Substitutions in a minibinder against Streptomyces holo-[acyl-carrier-protein] synthase

The target was holo-[acyl-carrier-protein] synthase from Streptomyces.

Target sequence: MRIGVDILEKARFERIAAKDRWIRALFTERELEPISAYSPGRTSEYLAGRFSAKEAIAKVLGVGFLGRMKWRDIEVLRLSPSGKPYVLLHRFARTRANELKVGTVEVSISHQPTVVVAFAVGQRACACGQHGESRHGLAGWSRTGPSDARPAPDTSSGVPGGEPRSARSSISEVFSAT

Starting binder sequence: NFEAEFEISDEELEEVADSDDIELVRKYYEFMKKKLEKFIEEAKSNEEMSYEKFERFYSDLSFFITLIRIMLFALE

The predicted pose of the binder on its target:
């Protein structure tokens, strides 16, 4: 079992959230989809929680961002209808988790007026492999949550499957050296 | 004088945040990493440095460096 914790001042995240281009660099279209129904305040809180969750997950994986692992390699989505966060690891984040024998990653996010806390747990991968597969993505087990009757997200929206290999591999190494 | 060297002004943040010049932002990133290293060295020898003051400056410098990394990623 591996753990990671992150504490984030909401005011700091608001500086990051000031630029739409930065938000798109941090989050996938699927992660952003729920915010169309949110007030500005709830949007900021939701995104701050996901940012903190990605930091906590990075600690579980023992790697930082701006190296080989990109922010969008970690998705923290919402189970419908419960709203519970669930984690998908892509590209290098999945590769790194496999190296560490981490199967699933669970997160819990707690909000206070000025801070958000994210806690991540990486579970050891089952030797059989079936244990982890049968457990994640069980959205139908939750009770019906708030009546969010919005249509399902457009799965054809072209969620980026991966960013192009950057000619900046050496630059990634510079940023990861912090 | 210590505060003047390691304080990050709102004007500084805004200028960097609005930049579209990736080469300049890269140079500024390296400059800020060196500033953090210098802060750590000077803090080690500063007997008057409270733990709270160290944590404040370290946290602010680290956050600004993180912001610059996000900017570089977004510009690439």
């Amino acid at each position: 079992m591996r753990i990671g914790v992150d504490i984030l001042e909401k005011a700091r995240f608001e500086r990051i959230a000031a630029k739409d281009r930065w938000i798109r660099a941090l989050f996938t279209e699927r992660e952003l989809e729920p915010i169309s129904a949110y007030s500005p305040g709830r949007t900021s809180e939701y995104l701050a929680g996901r940012f903190s969750a990605k930091e906590a997950i990075a600690k579980v994986l023992g790697v930082g961002f701006l190296g080989r692992m990109k922010w969008r390699d970690i998705e923290v989505l919402r189970l419908s209808p419960s709203g519970k966060p669930y984690v998908l690891l892509h590209r290098f984040a999945r590769t790194r988790a496999n190296e560490l024998k981490v199967g699933t990653v669970e997160v819990s996010i707690s909000h206070q007026p000025t801070v958000v806390v994210a806690f991540a747990v990486g579970q050891r991968a089952c030797a059989c492999g079936q244990h982890g597969e049968s457990r994640h993505g069980l959205a139908g087990w939750s009770r019906t949550g708030p009546s969010d009757a919005r249509p399902a997200p457009d799965t054809s929206s072209g969620v980026p499957g991966g960013e192009p290999r950057s000619a900046r591999s050496s630059i990634s190494e510079v940023f990861s050296a912090t | 004088n210590f505060e003047a060297e390691f304080e990050i002004s709102d004007e500084e943040l805004e200028e960097v945040a609005d930049s579209d010049d990736i080469e300049l932002v890269r140079k500024y990133y390296e400059f800020m990493k060196k500033k953090l290293e210098k802060f750590i060295e000077e803090a080690k020898s500063n007997e008057e440095m409270s733990y709270e003051k160290f944590e404040r400056f370290y946290s602010d410098l680290s956050f600004f460096i993180t912001l610059i990394r996000i900017m570089l990623f977004a510009l690439e």

Nothing here was measured experimentally, and all structures and binding effects are computational predictions.

The first variant carried S62K, in helix 4 of the binder. The starting design could not be placed reliably on the target, so S62 had no assignable partners. The variant's predicted binding far outperformed that of the start, and it became the running best. K62 itself formed no lasting contact with the target, leaving the gain unexplained by the interface. Lysine favors a helix more than serine does, so an indirect effect was possible.

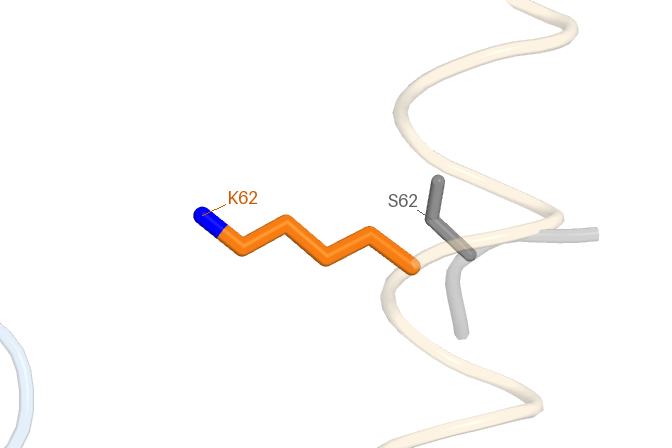
S62K, with no target residue near enough to draw; in the close-ups the old side chain is gray, the new one orange and target residues blue. Throughout, dashed lines are the polar contacts of just the one model drawn; only those that persist from model to model count as bonds in the text.

F54Y added a hydroxyl to a helix 4 ring that had no consistent target partner. In the model it appeared to enhance binding, and the variant became the running best. Y54 was likewise without a steady partner, so the contacts offered no reason for the improvement.

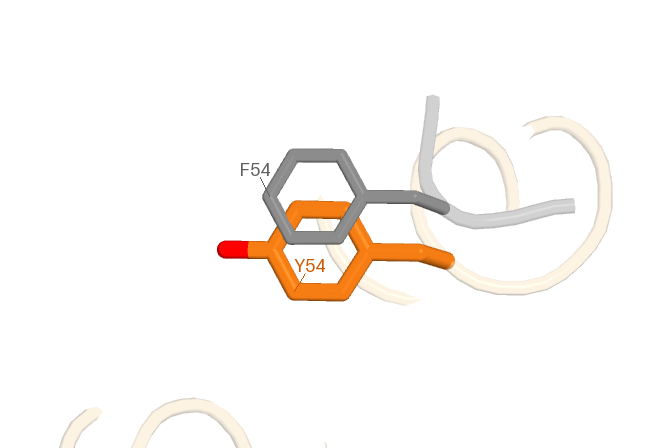
F54Y, with no target residue close enough to be drawn.

A17L enlarged a helix 2 residue that lay against target W22 and hydrogen-bonded through its backbone to target R21. With A17L in place, predicted binding fell, and the substitution was dropped. L17 still met W22, but the R21 bond disappeared and the binder moved. Binder E14 gained a salt bridge to target R15, while binder L67 lost touch with W22. The larger side chain probably pushed the binder away from the tryptophan.

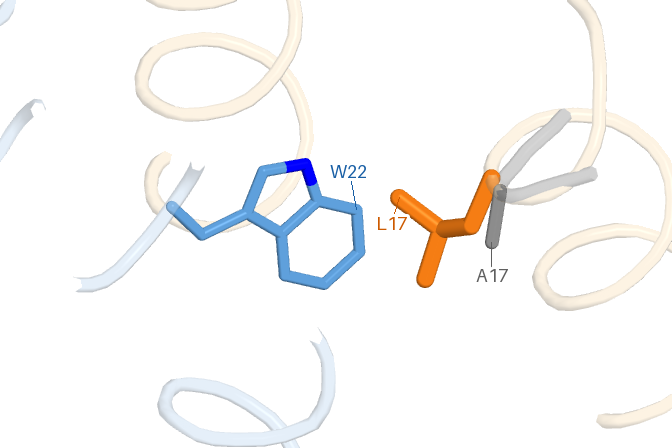
A17L beside target W22, with the old binder laid onto the new pose.

L67S/F73Y altered two helix 4 residues: L67, which rested on target I16 and W22, and F73, which lay against target K70. The change hurt predicted binding badly and was not kept. S67 reached W22 but no longer I16. Y73 stayed on K70, touched target W71 and hydrogen-bonded to the backbone of target M69. The binder was displaced, and its S59 lost a backbone hydrogen bond to target R12. Putting a small polar residue on a hydrophobic patch was a plausible cause, though the two substitutions were not tested apart.

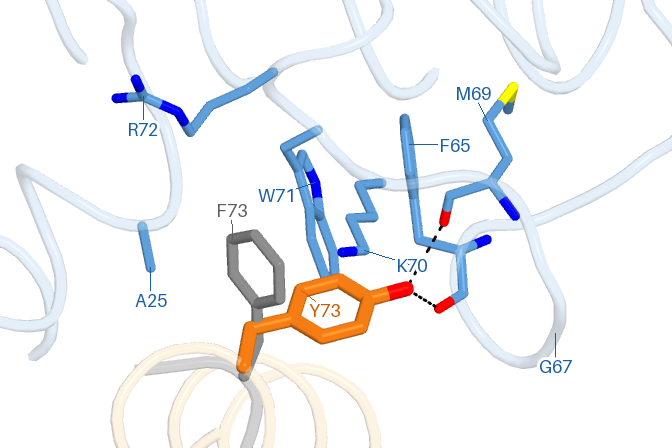
F73Y among target residues including M69, K70 and W71.

F63H/I70K also fell in helix 4, where F63 covered target R12, R15 and I16, and I70 sat among target I16, W22, L26 and W71. After these substitutions the binder likely bound far more loosely, and the running best was unchanged. The model no longer settled on a reliable complex. Burying a lysine among nonpolar side chains would be costly, and histidine offers less hydrophobic surface than phenylalanine, so either or both could have been responsible.

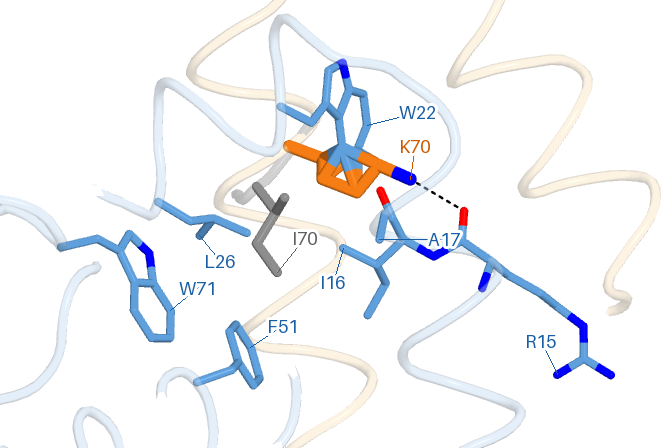
I70K and nearby target residues, including I16, W22, L26 and W71.

Y29V shortened a helix 3 residue that leaned on target L66 and hydrogen-bonded to its backbone. The variant's predicted binding fell far short of the running best, and it was discarded. Again no dependable placement emerged. Valine has neither tyrosine's reach nor its hydroxyl, which suggested that the hold on this target loop mattered, although the binder's own packing may also have suffered.

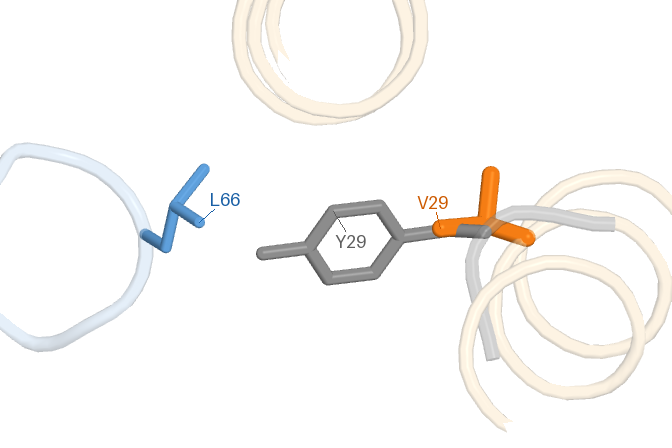
Y29V near target L66, with the variant laid onto the earlier design's pose.

E76I replaced the binder's C-terminal residue, which lay outside the helices and had no persistent target contact. The modeled substitution appeared to impair binding severely and was not carried forward. The binder sat differently, but I76 found no regular partner either, so the contacts did not account for the loss. Removing a negative charge from a binder facing a basic surface might have contributed.

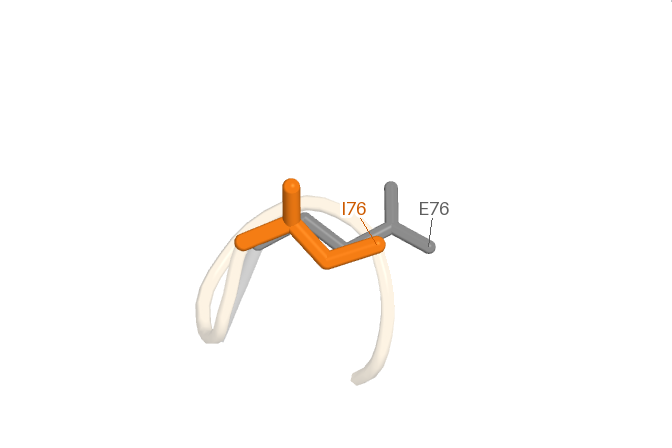
E76I, with the old binder laid onto the new pose and no target residue close enough to be drawn.

R69K exchanged one basic residue for another in helix 4. R69 hydrogen-bonded to the backbone of target F65 and G67 and lay against target L66 and W71. With R69K in place, predicted binding declined, and arginine was retained. K69 kept the nonpolar contacts but lost the hydrogen bonds. The binder repositioned, bringing its E15 against target S170 and its V16 and L24 against target I171, near the target's C terminus. Arginine's broad guanidinium can serve several backbone carbonyls at once, which lysine's single amino group probably could not do here.

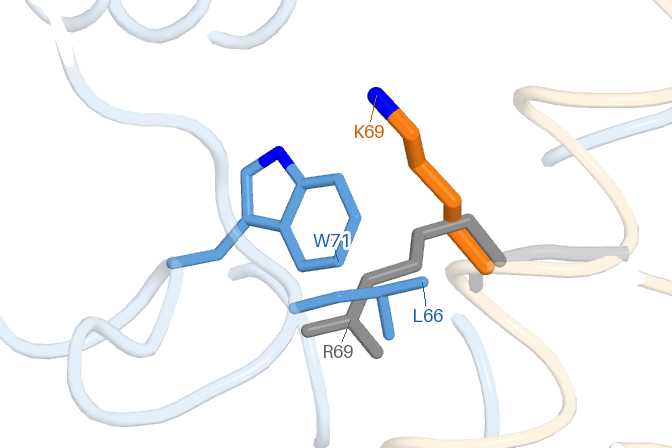
R69K beside target L66 and W71, with the old binder laid onto the new pose.

D10E lengthened a helix 2 residue that formed a salt bridge with target R15. The change helped predicted binding, giving a new running best. E10 preserved the bridge as the binder adjusted its position, and new contacts appeared with the target's tail: binder E12 with I171, and binder L24 and Y28 with F175. Glutamate's extra reach and greater helical preference may have suited the site, though the tail contacts could also have contributed.

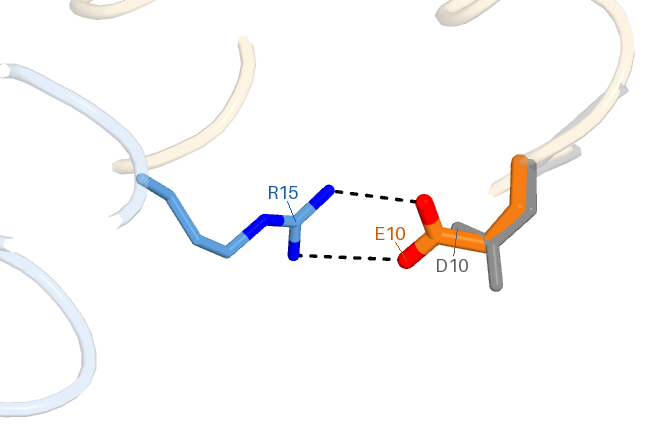
D10E and target R15, with the old binder laid onto the new pose.

F31Y added a hydroxyl in helix 3, where F31 touched target V174. After F31Y the binder likely bound about as before, and the running best stayed as it was. Y31 had no steady partner, the binder shifted, and the contacts of binder E12, L24 and Y28 with the tail vanished. Losing them at no clear cost suggested that the tail contributed little.

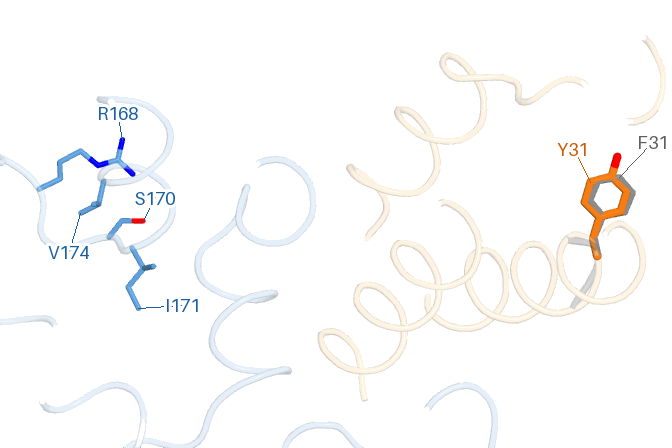
F31Y near target R168, S170, I171 and V174.

L13Q made a helix 2 residue polar where the leucine only grazed target R15. The variant's predicted binding greatly underperformed the running best, and it was set aside. Q13 hydrogen-bonded to R15, but the binder moved and lost both the salt bridge from its E10 to R15 and the backbone bond from its A17 to target R21. Leucine may have been holding helix 2 in position, a role that a new hydrogen bond could not replace.

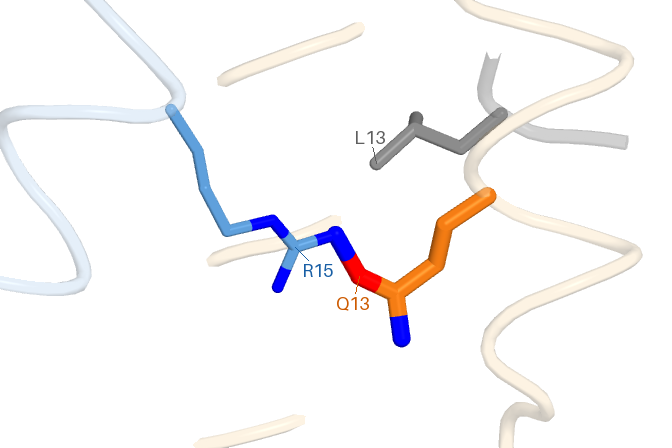
L13Q beside target R15.

I65V/F73D changed two helix 4 residues. I65 touched target L66, and F73 by then rested on target A25, K70 and R72. The modeled pair appeared to enhance binding, and the variant became the running best. V65 kept the L66 contact, while D73 gave up A25 and R72 but stayed against K70 and formed a salt bridge with it. In the adjusted complex, binder K33 and R69 gained hydrogen bonds to the backbone of target L66, binder A74 met target W22, and binder L24 left target F175. Charge pairing and a closer fit to the loop were both plausible reasons, but neither substitution could be credited alone.

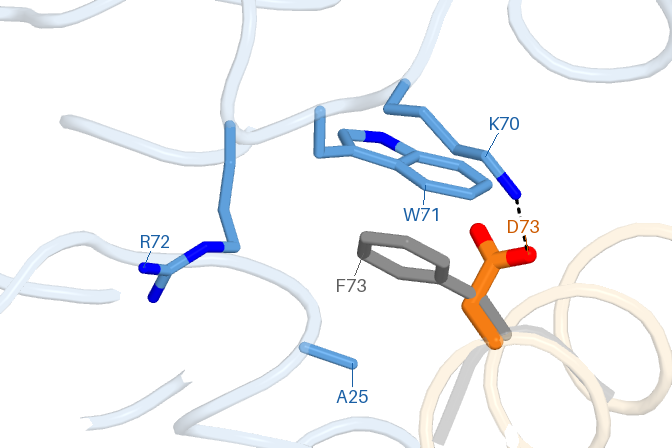
F73D among target A25, K70, W71 and R72.

D18E extended a helix 2 residue that was salt-bridged to target K19. With D18E in place, predicted binding stayed roughly level, and the substitution was not adopted. E18 kept the bridge despite some movement of the binder. The flexible lysine could presumably meet an acid of either length.

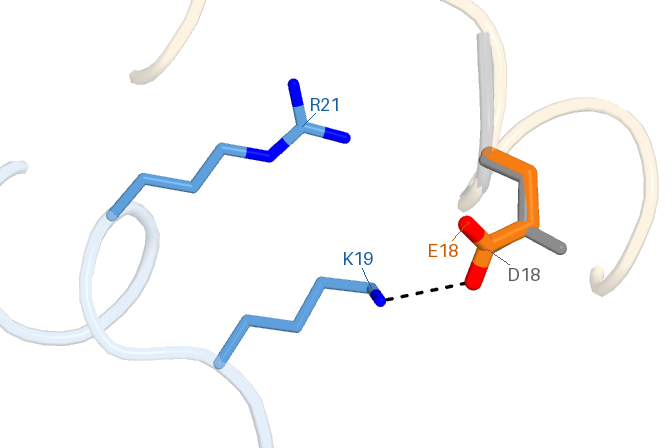
D18E near target K19 and R21, with the old binder laid onto the new pose.

A74V added bulk in helix 4, where A74 sat against target R21 and W22. The change hurt predicted binding and was rejected. V74 touched the same residues, but the binder shifted and its hold on the target loop loosened: binder K33 lost its hydrogen bond to L66, binder K62 its contact with L66, and binder R69 its hydrogen bond to F65. The branched side chain may have acted as a wedge, and valine also suits a helix less well than alanine.

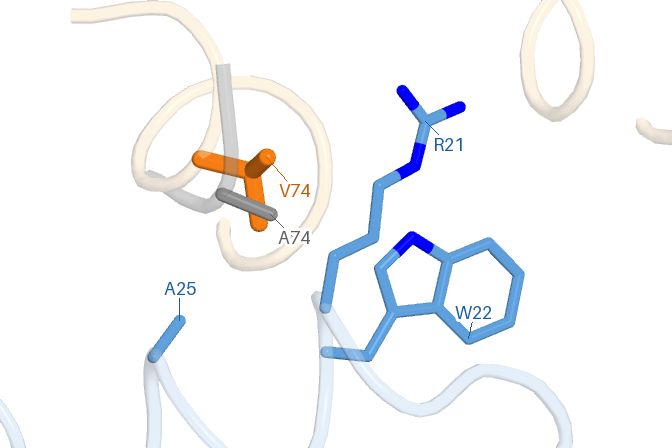
A74V beside target R21, W22 and A25.

E55L removed a charge from a helix 4 position with no regular target contact. After E55L the binder likely bound much as before, so the running best was kept. The binder's placement changed, but L55 engaged nothing consistently, as would fit a position outside the interface.

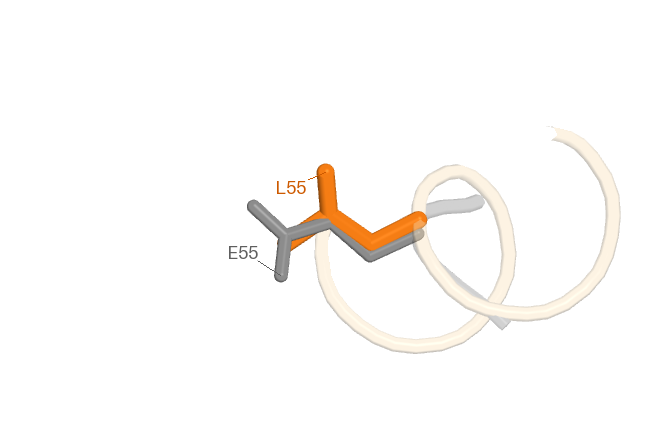
E55L, with no target residue close enough to be drawn.

The best design overall was the I65V/F73D variant, which carried D10E/F54Y/S62K/I65V/F73D relative to the start. Its predicted binding was far better than the starting design's, and its interface was modeled with confidence.

Final binder sequence: NFEAEFEISEEELEEVADSDDIELVRKYYEFMKKKLEKFIEEAKSNEEMSYEKYERFYSDLKFFVTLIRIMLDALE

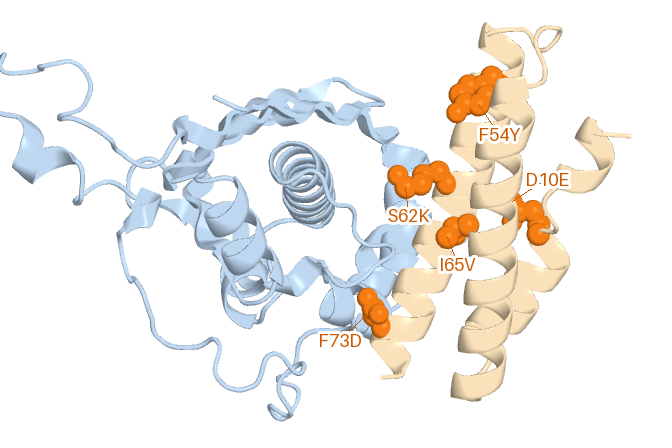
The whole final complex, with the target pale blue, the binder pale orange and the side chains that differ from the start as orange spheres.

For this target, the predictions favor a hydrophobic helix face over target I16, W22, L26 and W71, supplied here by binder F63, T66, L67, I70 and M71. Variants that made positions 63, 67 or 70 polar fared much worse, although each carried a second substitution. Beside target W22, alanine was preferred to leucine at binder position 17 and to valine at 74. The target loop from F65 to G67 calls for long side chains that can donate hydrogen bonds to its backbone, as binder Y29, K33 and R69 did, with binder K62 and V65 resting against target L66.

Around this core, the predictions favor acids facing the target's basic residues: binder E10 with R15, D18 with K19, D20 with R21, D60 with R12, and D73 and E76 with K70. Glutamate was preferred at position 10, while either acid served at 18. They also favor keeping binder L13 and Y54, despite little direct contact. They argue against polar residues on the hydrophobic patch, extra bulk beside target W22, shorter side chains at binder positions 29 and 69, isoleucine in place of binder E76, and reliance on the target's C-terminal tail, whose contacts came and went without tracking predicted binding.